Client: The target is a STAS/SEC14 domain-containing protein from the Bacteroidota/Chlorobiota group.

Target sequence: MKYRINFQISGDFLKVELSGNYPLDKFKEISGDIDKVIDENGISKVLVDLRSFEGRFGVFDGITHIENFREESKLLQFAILDMPMNKEKNDFFENASFNRGYKVLFFYSEIEAKKWLGVENAGEFERVLEKEY

Starting minibinder: MNDDEELKKIIRLLMEAIDALFDIKEKMTDPEDREIIRKKIKVLLGLLEKLIARLNRRRRARRR

Modelled complex:
Amino acid sequence: MKYRINFQISGDFLKVELSGNYPLDKFKEISGDIDKVIDENGISKVLVDLRSFEGRFGVFDGITHIENFREESKLLQFAILDMPMNKEKNDFFENASFNRGYKVLFFYSEIEAKKWLGVENAGEFERVLEKEY
Amino acid sequence: MNDDEELKKIIRLLMEAIDALFDIKEKMTDPEDREIIRKKIKVLLGLLEKLIARLNRRRRARRR
């Protein structure tokens, strides 16, 4: 089972790229890493790129994940970049997140995601974390 | 089992059914069959949203 994680930062913007196959039991660790990077670097805007990632939450696991979001995350914007084939489930997760006070939107264009985050002109990126398994 | 617990059970069963339908859709190759399943999933996701909202509203009412 193989997956790759890459975290890059520009100012208060965090870009997370996931690729490969991601087992569910590892997702809690990745969420913890994201939270740590957010806290240590004053991040307020996050882009999570799932377009090269093969696995997705089922409805139950996705709701469970949303219910475990930190209260501090309500202050942040999360843009999730995905493939159009996942739109029905993503729309459901988007609504579930907003109903709980979180600013989570799914996008199918990187340009539109960055526009919503207000980071279209983000400058130099610093790599903070890279993992492979 | 009280009304909130029965509603939670129904919600869990609906989530499991929806996930099973997503699995079935992924295995189908006929576009018309996939579209039929997709439409059913969309309806069930709408019902799920309503039931979750109902549960949350009842929990808030009980706390008051």

Consultant: All structures and binding effects here are inferred by computation rather than observed.

Client: The binder's R12 rests on target F60, and its L48 on target F92. Is R12K/L48F predicted to strengthen or weaken binding?

Consultant: Predicted to weaken it greatly, with no reliable pose. The larger ring may crowd the interface, but this mutant isolates neither substitution.

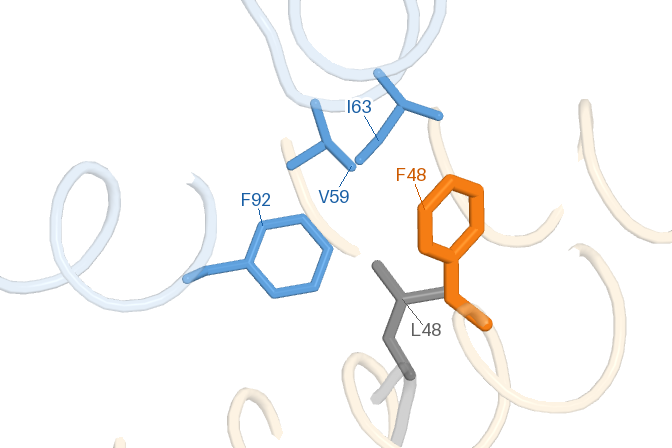
L48F is shown near target V59, I63 and F92, with the old side chain gray, the new one orange and target residues blue. Each close-up shows one of several predicted models, with close polar atoms joined by dashes; the text follows the consensus of the predictions, so the two can differ.

Client: What would you expect from R12V alone, at that F60 contact?

Consultant: Expect roughly unchanged binding. Valine still meets F60, suggesting that arginine's charge is dispensable. The starting design remains the current lead.

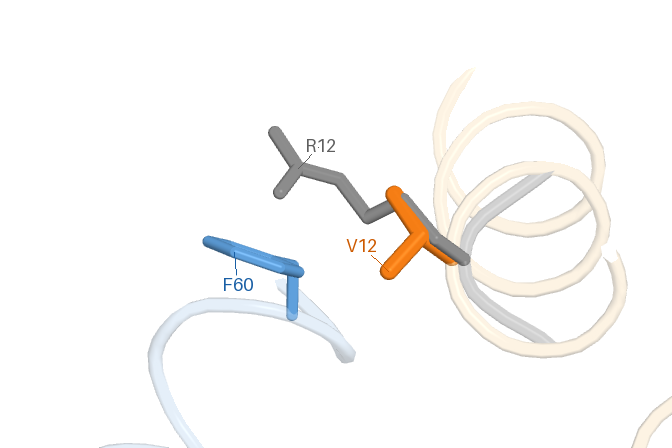
R12V is shown beside target F60.

Client: Binder R38 forms a salt bridge with target E88, while E49 touches target F92 and hydrogen-bonds to N95. Does R12E/R38E/E49D lose or gain affinity?

Consultant: It loses predicted affinity. E12 and D49 preserve their positions' contacts, but E38 puts a negative charge beside E88. Repulsion may contribute, even though binder K25 now pairs with E88.

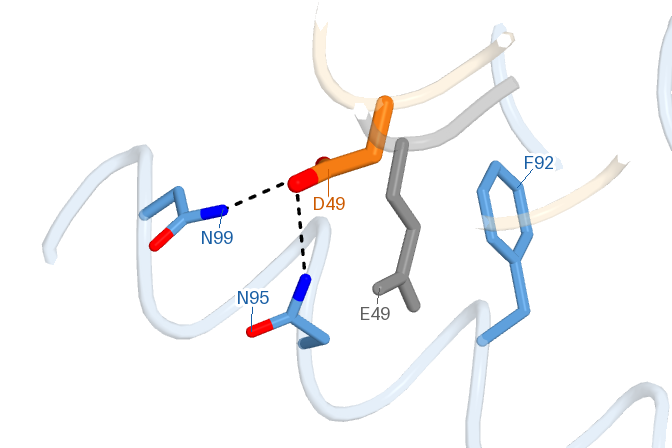
E49D is shown with target F92, N95 and N99.

Client: Binder F22 lies against target K89. Is F22R predicted to strengthen or weaken binding?

Consultant: Predicted to weaken it sharply. No dependable pose emerges, though a positive charge beside lysine is a plausible cause.

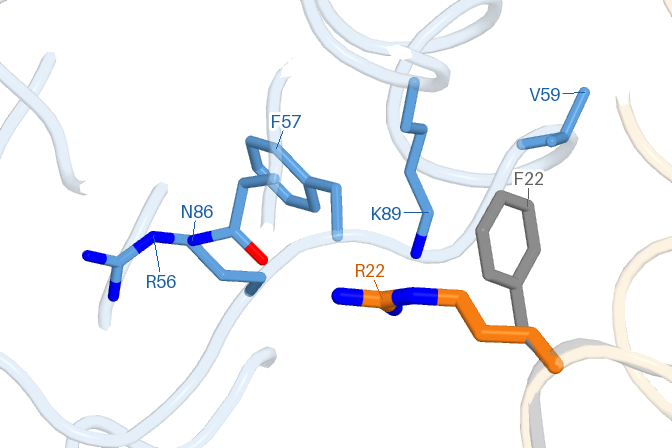
F22R is overlaid on the earlier pose near target R56, F57, V59, N86 and K89.

Client: Binder D19 sits against target G58 and V59, hydrogen-bonding to the V59 backbone. What would you expect from D19S/F22Y, which also alters the ring beside K89?

Consultant: Expect much weaker binding, with no settled pose. Serine may replace aspartate poorly, but tyrosine could also be responsible.

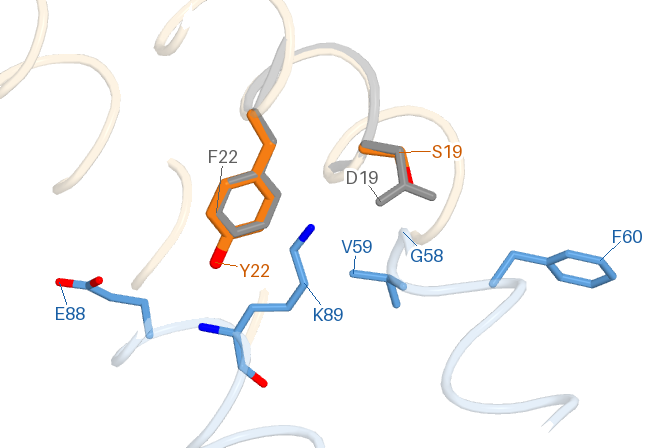
D19S/F22Y is overlaid on the earlier pose near target G58, V59, F60, E88 and K89.

Client: Binder I18 only grazes target V59, and R12 meets F60. Does R12I/I18W lose or gain affinity?

Consultant: It loses heavily in the prediction, and its placement is uncertain. Since position 12 tolerates the similar valine, tryptophan's bulk is the likelier problem.

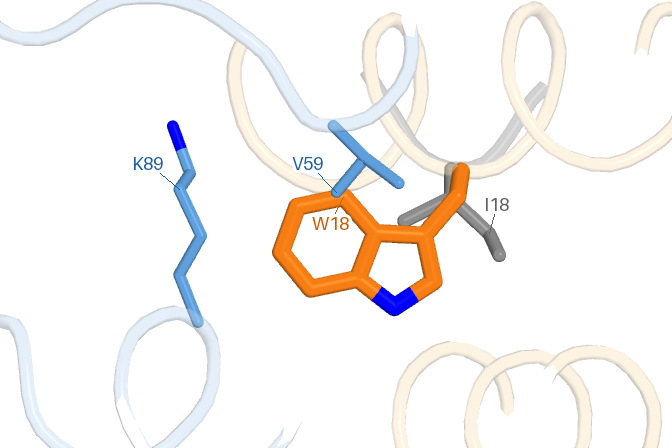
I18W is shown with target V59 and K89.

Client: Binder I52 brushes target F92 and R100. Is I52V predicted to strengthen or weaken binding?

Consultant: Predicted to weaken it, leaving no trustworthy pose. Such light contacts don't readily explain the loss.

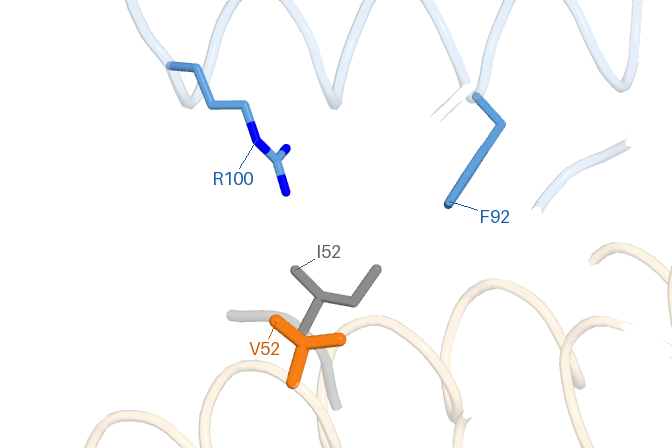
I52V is shown with target F92 and R100.

Client: Binder E26 has no lasting target contact, whereas R38 pairs with E88 and L48 meets F92. What would you expect from E26L/R38E/L48F?

Consultant: Expect far weaker binding, without a clear pose. Repulsion at position 38 and crowding at 48 are both possible, but can't be separated.

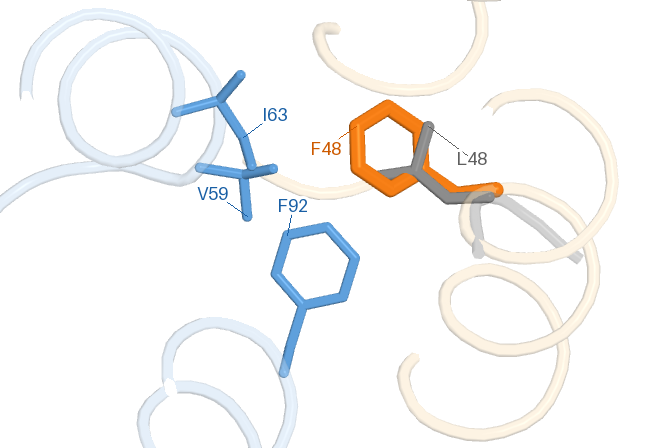
L48F is overlaid on the earlier pose near target V59, I63 and F92.

Client: Neither E16 nor N56 of the binder consistently touches the target. Does E16D/N56D lose or gain affinity?

Consultant: It gains predicted affinity and becomes the current lead. D16 has no steady partner, while D56 just reaches target R100. Charge attraction may help, though these sparse contacts can't establish which substitution matters.

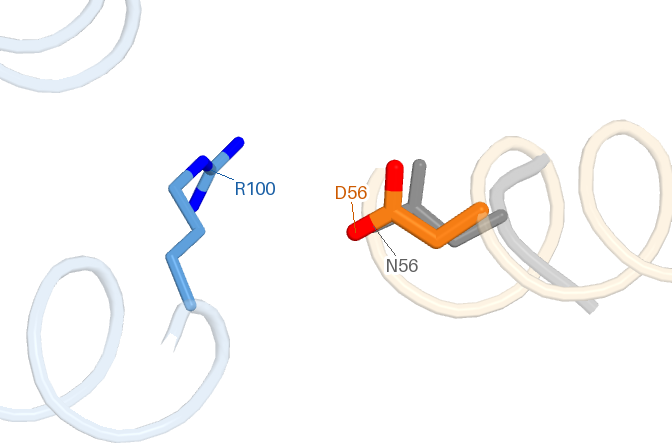
N56D is shown beside target R100.

Client: Binder L45, on the second helix, lies against target E88 and F92, and R12 against F60. Is R12K/L45F predicted to strengthen or weaken the current lead's binding?

Consultant: Predicted to weaken it. K12 keeps the F60 contact, and F45 meets target V59, K89 and F92. R38 loses its salt bridge to E88, but binder D19 and K25 gain bridges to K89 and E88, respectively, so the contacts offer no simple explanation.

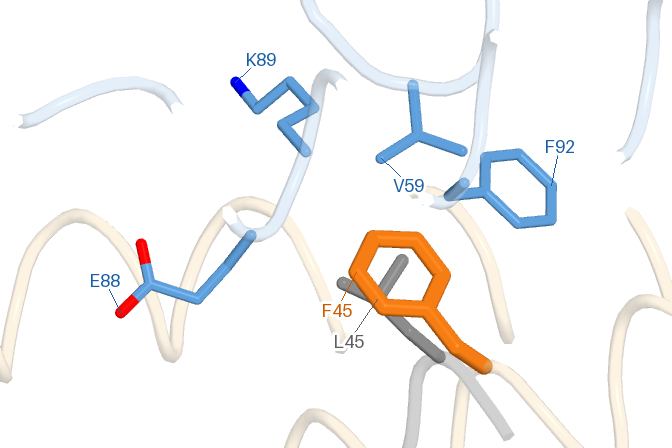
L45F is shown with target V59, E88, K89 and F92.

Client: In the current lead, D19 hydrogen-bonds to the backbone of target V59 and F60. What would you expect from D19Q?

Consultant: Expect much weaker binding, with no reliable placement. A short, negatively charged side chain probably suits these backbone NH groups at the start of a target helix better than longer, neutral glutamine does.

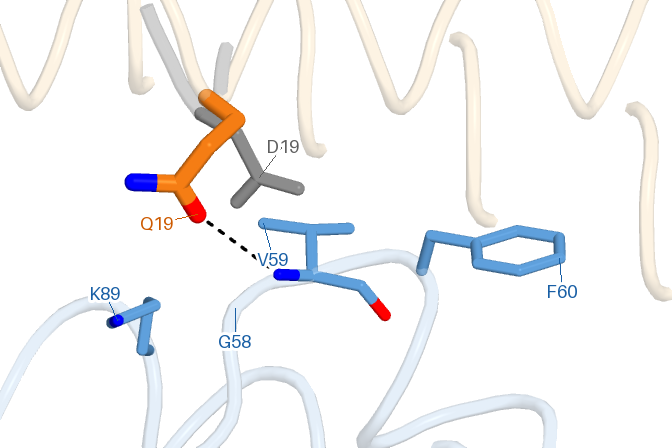
D19Q is shown with target G58, V59, F60 and K89.

Client: Does L45E, replacing the leucine against target E88 and F92, lose or gain affinity?

Consultant: It loses a great deal of predicted affinity. E45 retains only F92, and binder E49 loses its hydrogen bond to N95. A carboxylate probably fits poorly between an aromatic ring and acidic E88, despite new salt bridges elsewhere.

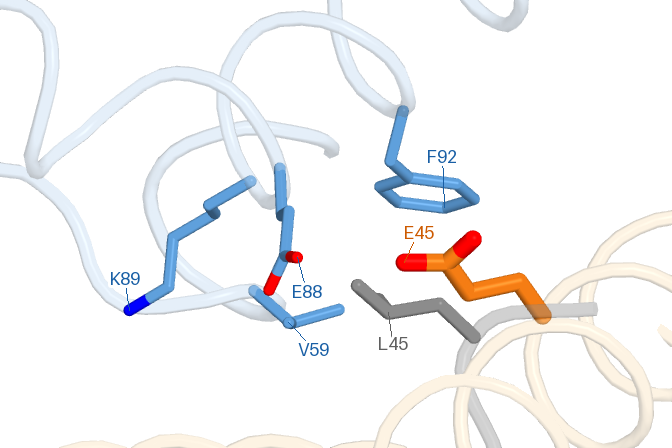
L45E is shown with target V59, E88, K89 and F92.

Client: Binder M15, on the first helix, nestles against target V59, F60 and I63. Is M15A predicted to strengthen or weaken binding?

Consultant: Predicted to strengthen it, so M15A joins the current lead. Alanine still touches V59 and F60. Binder I11 now reaches F60, L48 reaches I63, and D19 pairs with K89, although L45 leaves E88. A smaller side chain may let the helices settle better against this hydrophobic patch.

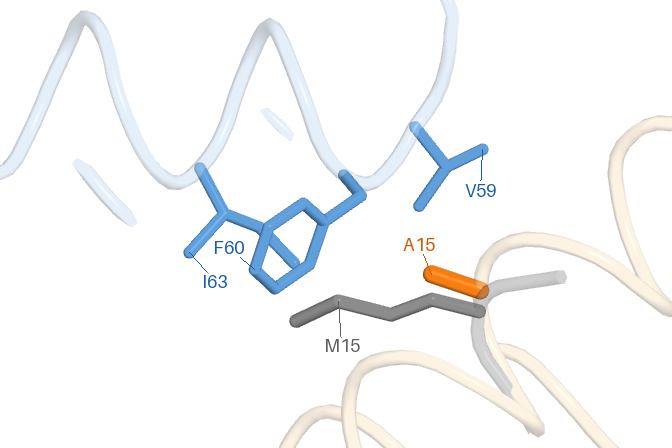
M15A is shown with target V59, F60 and I63.

Client: Binder F22 now contacts target E88 and K89, with R12 still on F60. What would you expect from R12K/F22M?

Consultant: Expect about the same binding, so the current lead stays. K12 meets F60 and M22 meets K89, while D19 loses its salt bridge. Position 22 apparently needs no aromatic ring.

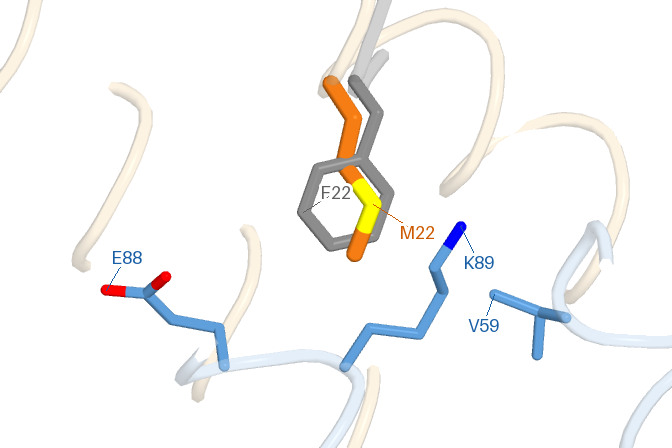
F22M is shown with target V59, E88 and K89.

Client: With A15 in place, binder L45 touches only target F92, and R12 touches F60. Does R12K/L45F lose or gain affinity here?

Consultant: It gains predicted affinity, and both substitutions enter the current lead. K12 stays on F60, and F45 spans target V59, K89 and F92. Binder I18 now presses on V59, and K25 pairs with E88. The same substitutions hurt before M15A, so alanine may create room for the ring.

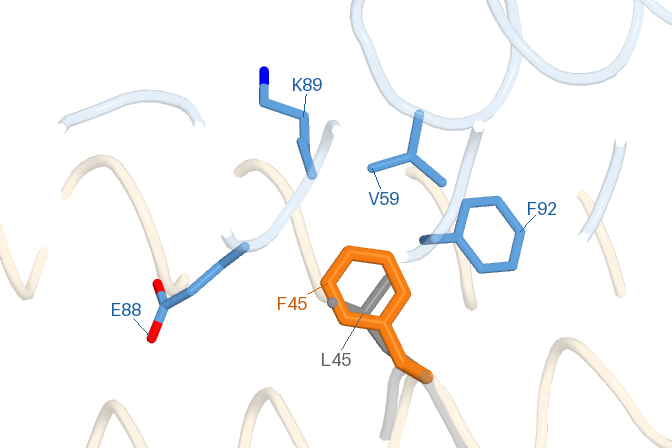
L45F is shown amid target V59, E88, K89 and F92.

Client: Binder D19 engages the target's V59 backbone and K89, R38 touches E88, and E49 meets F92 and N95. Is D19S/R38W/E49N predicted to strengthen or weaken binding?

Consultant: Predicted to weaken it severely. S19 keeps the backbone hydrogen bond but loses the packing and salt bridge. W38 still touches E88, while N49 loses the bond to N95. Losing aspartate may matter, as every mutant replacing D19 fares poorly, but the blame could be shared.

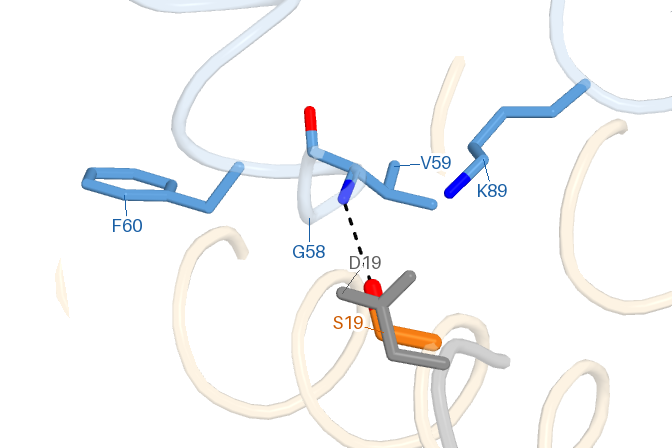
D19S is shown with target G58, V59, F60 and K89.

Client: Binder F22 rests on target E88 and K89, K25 pairs with E88, and loop residue T29 has no steady contact. What would you expect from F22Q/K25R/T29S?

Consultant: Expect stronger binding, probably, making this mutant the current lead. Q22 and R25 both hydrogen-bond to the backbone of target M85, in a loop, while S29 has no regular partner. Binder R25 and E26 also lie against M85, and R25 and R38 form salt bridges with E88. This polar network may outweigh the loss of D19's bridge to K89 and L48's contact with I63, though no single substitution can take the credit.

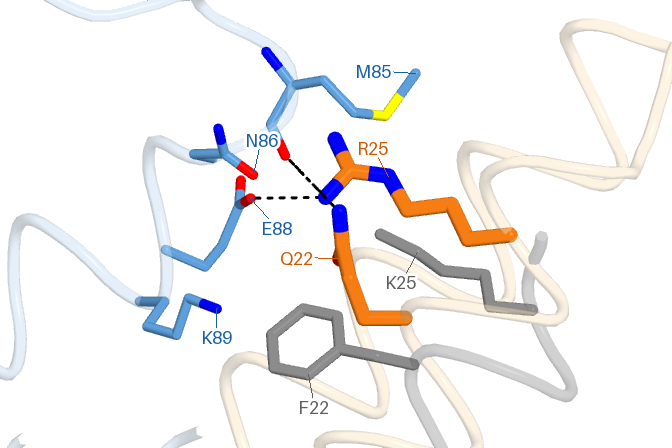
F22Q/K25R is shown with target M85, N86, E88 and K89.

Client: Which design is best overall?

Consultant: That one, carrying R12K/M15A/E16D/F22Q/K25R/T29S/L45F/N56D. It is predicted to bind far better than the start, with a confidently modelled interface.

Final sequence: MNDDEELKKIIKLLADAIDALQDIREKMSDPEDREIIRKKIKVLFGLLEKLIARLDRRRRARRR

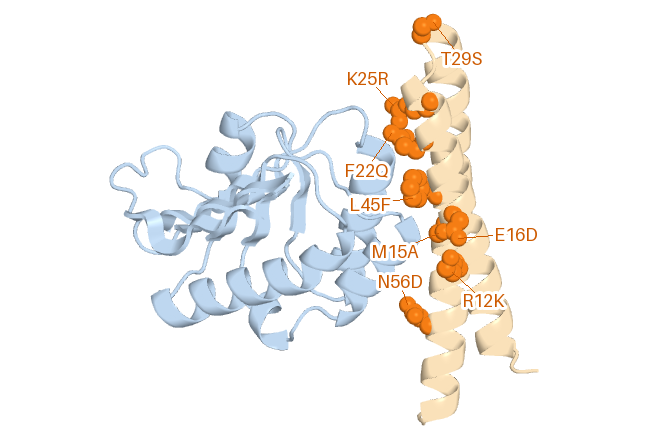
The final complex is shown with the target pale blue, the binder pale orange and side chains that differ from the start as orange spheres.

Client: What does this target want from a binder?

Consultant: The predictions favor fitted hydrophobic packing over target V59, F60, I63 and F92: small alanine at binder position 15, phenylalanine at 45 once that alanine is present, and aliphatic I18, L48 and I52 retained. Position 12 is more permissive.

Around that patch, they favor binder D19 at the V59 backbone, E49 beside target N95, positive residues at 25 and 38 facing E88, and Q22 with R25 at the M85 backbone. Aspartates at 16 and 56 appear helpful as a pair.

They argue against replacing D19, shortening I52, or placing arginine at 22 or glutamate at 45. Glutamate at 38 and large rings at 18 or 48 also look unfavorable, though that evidence comes only from combined substitutions.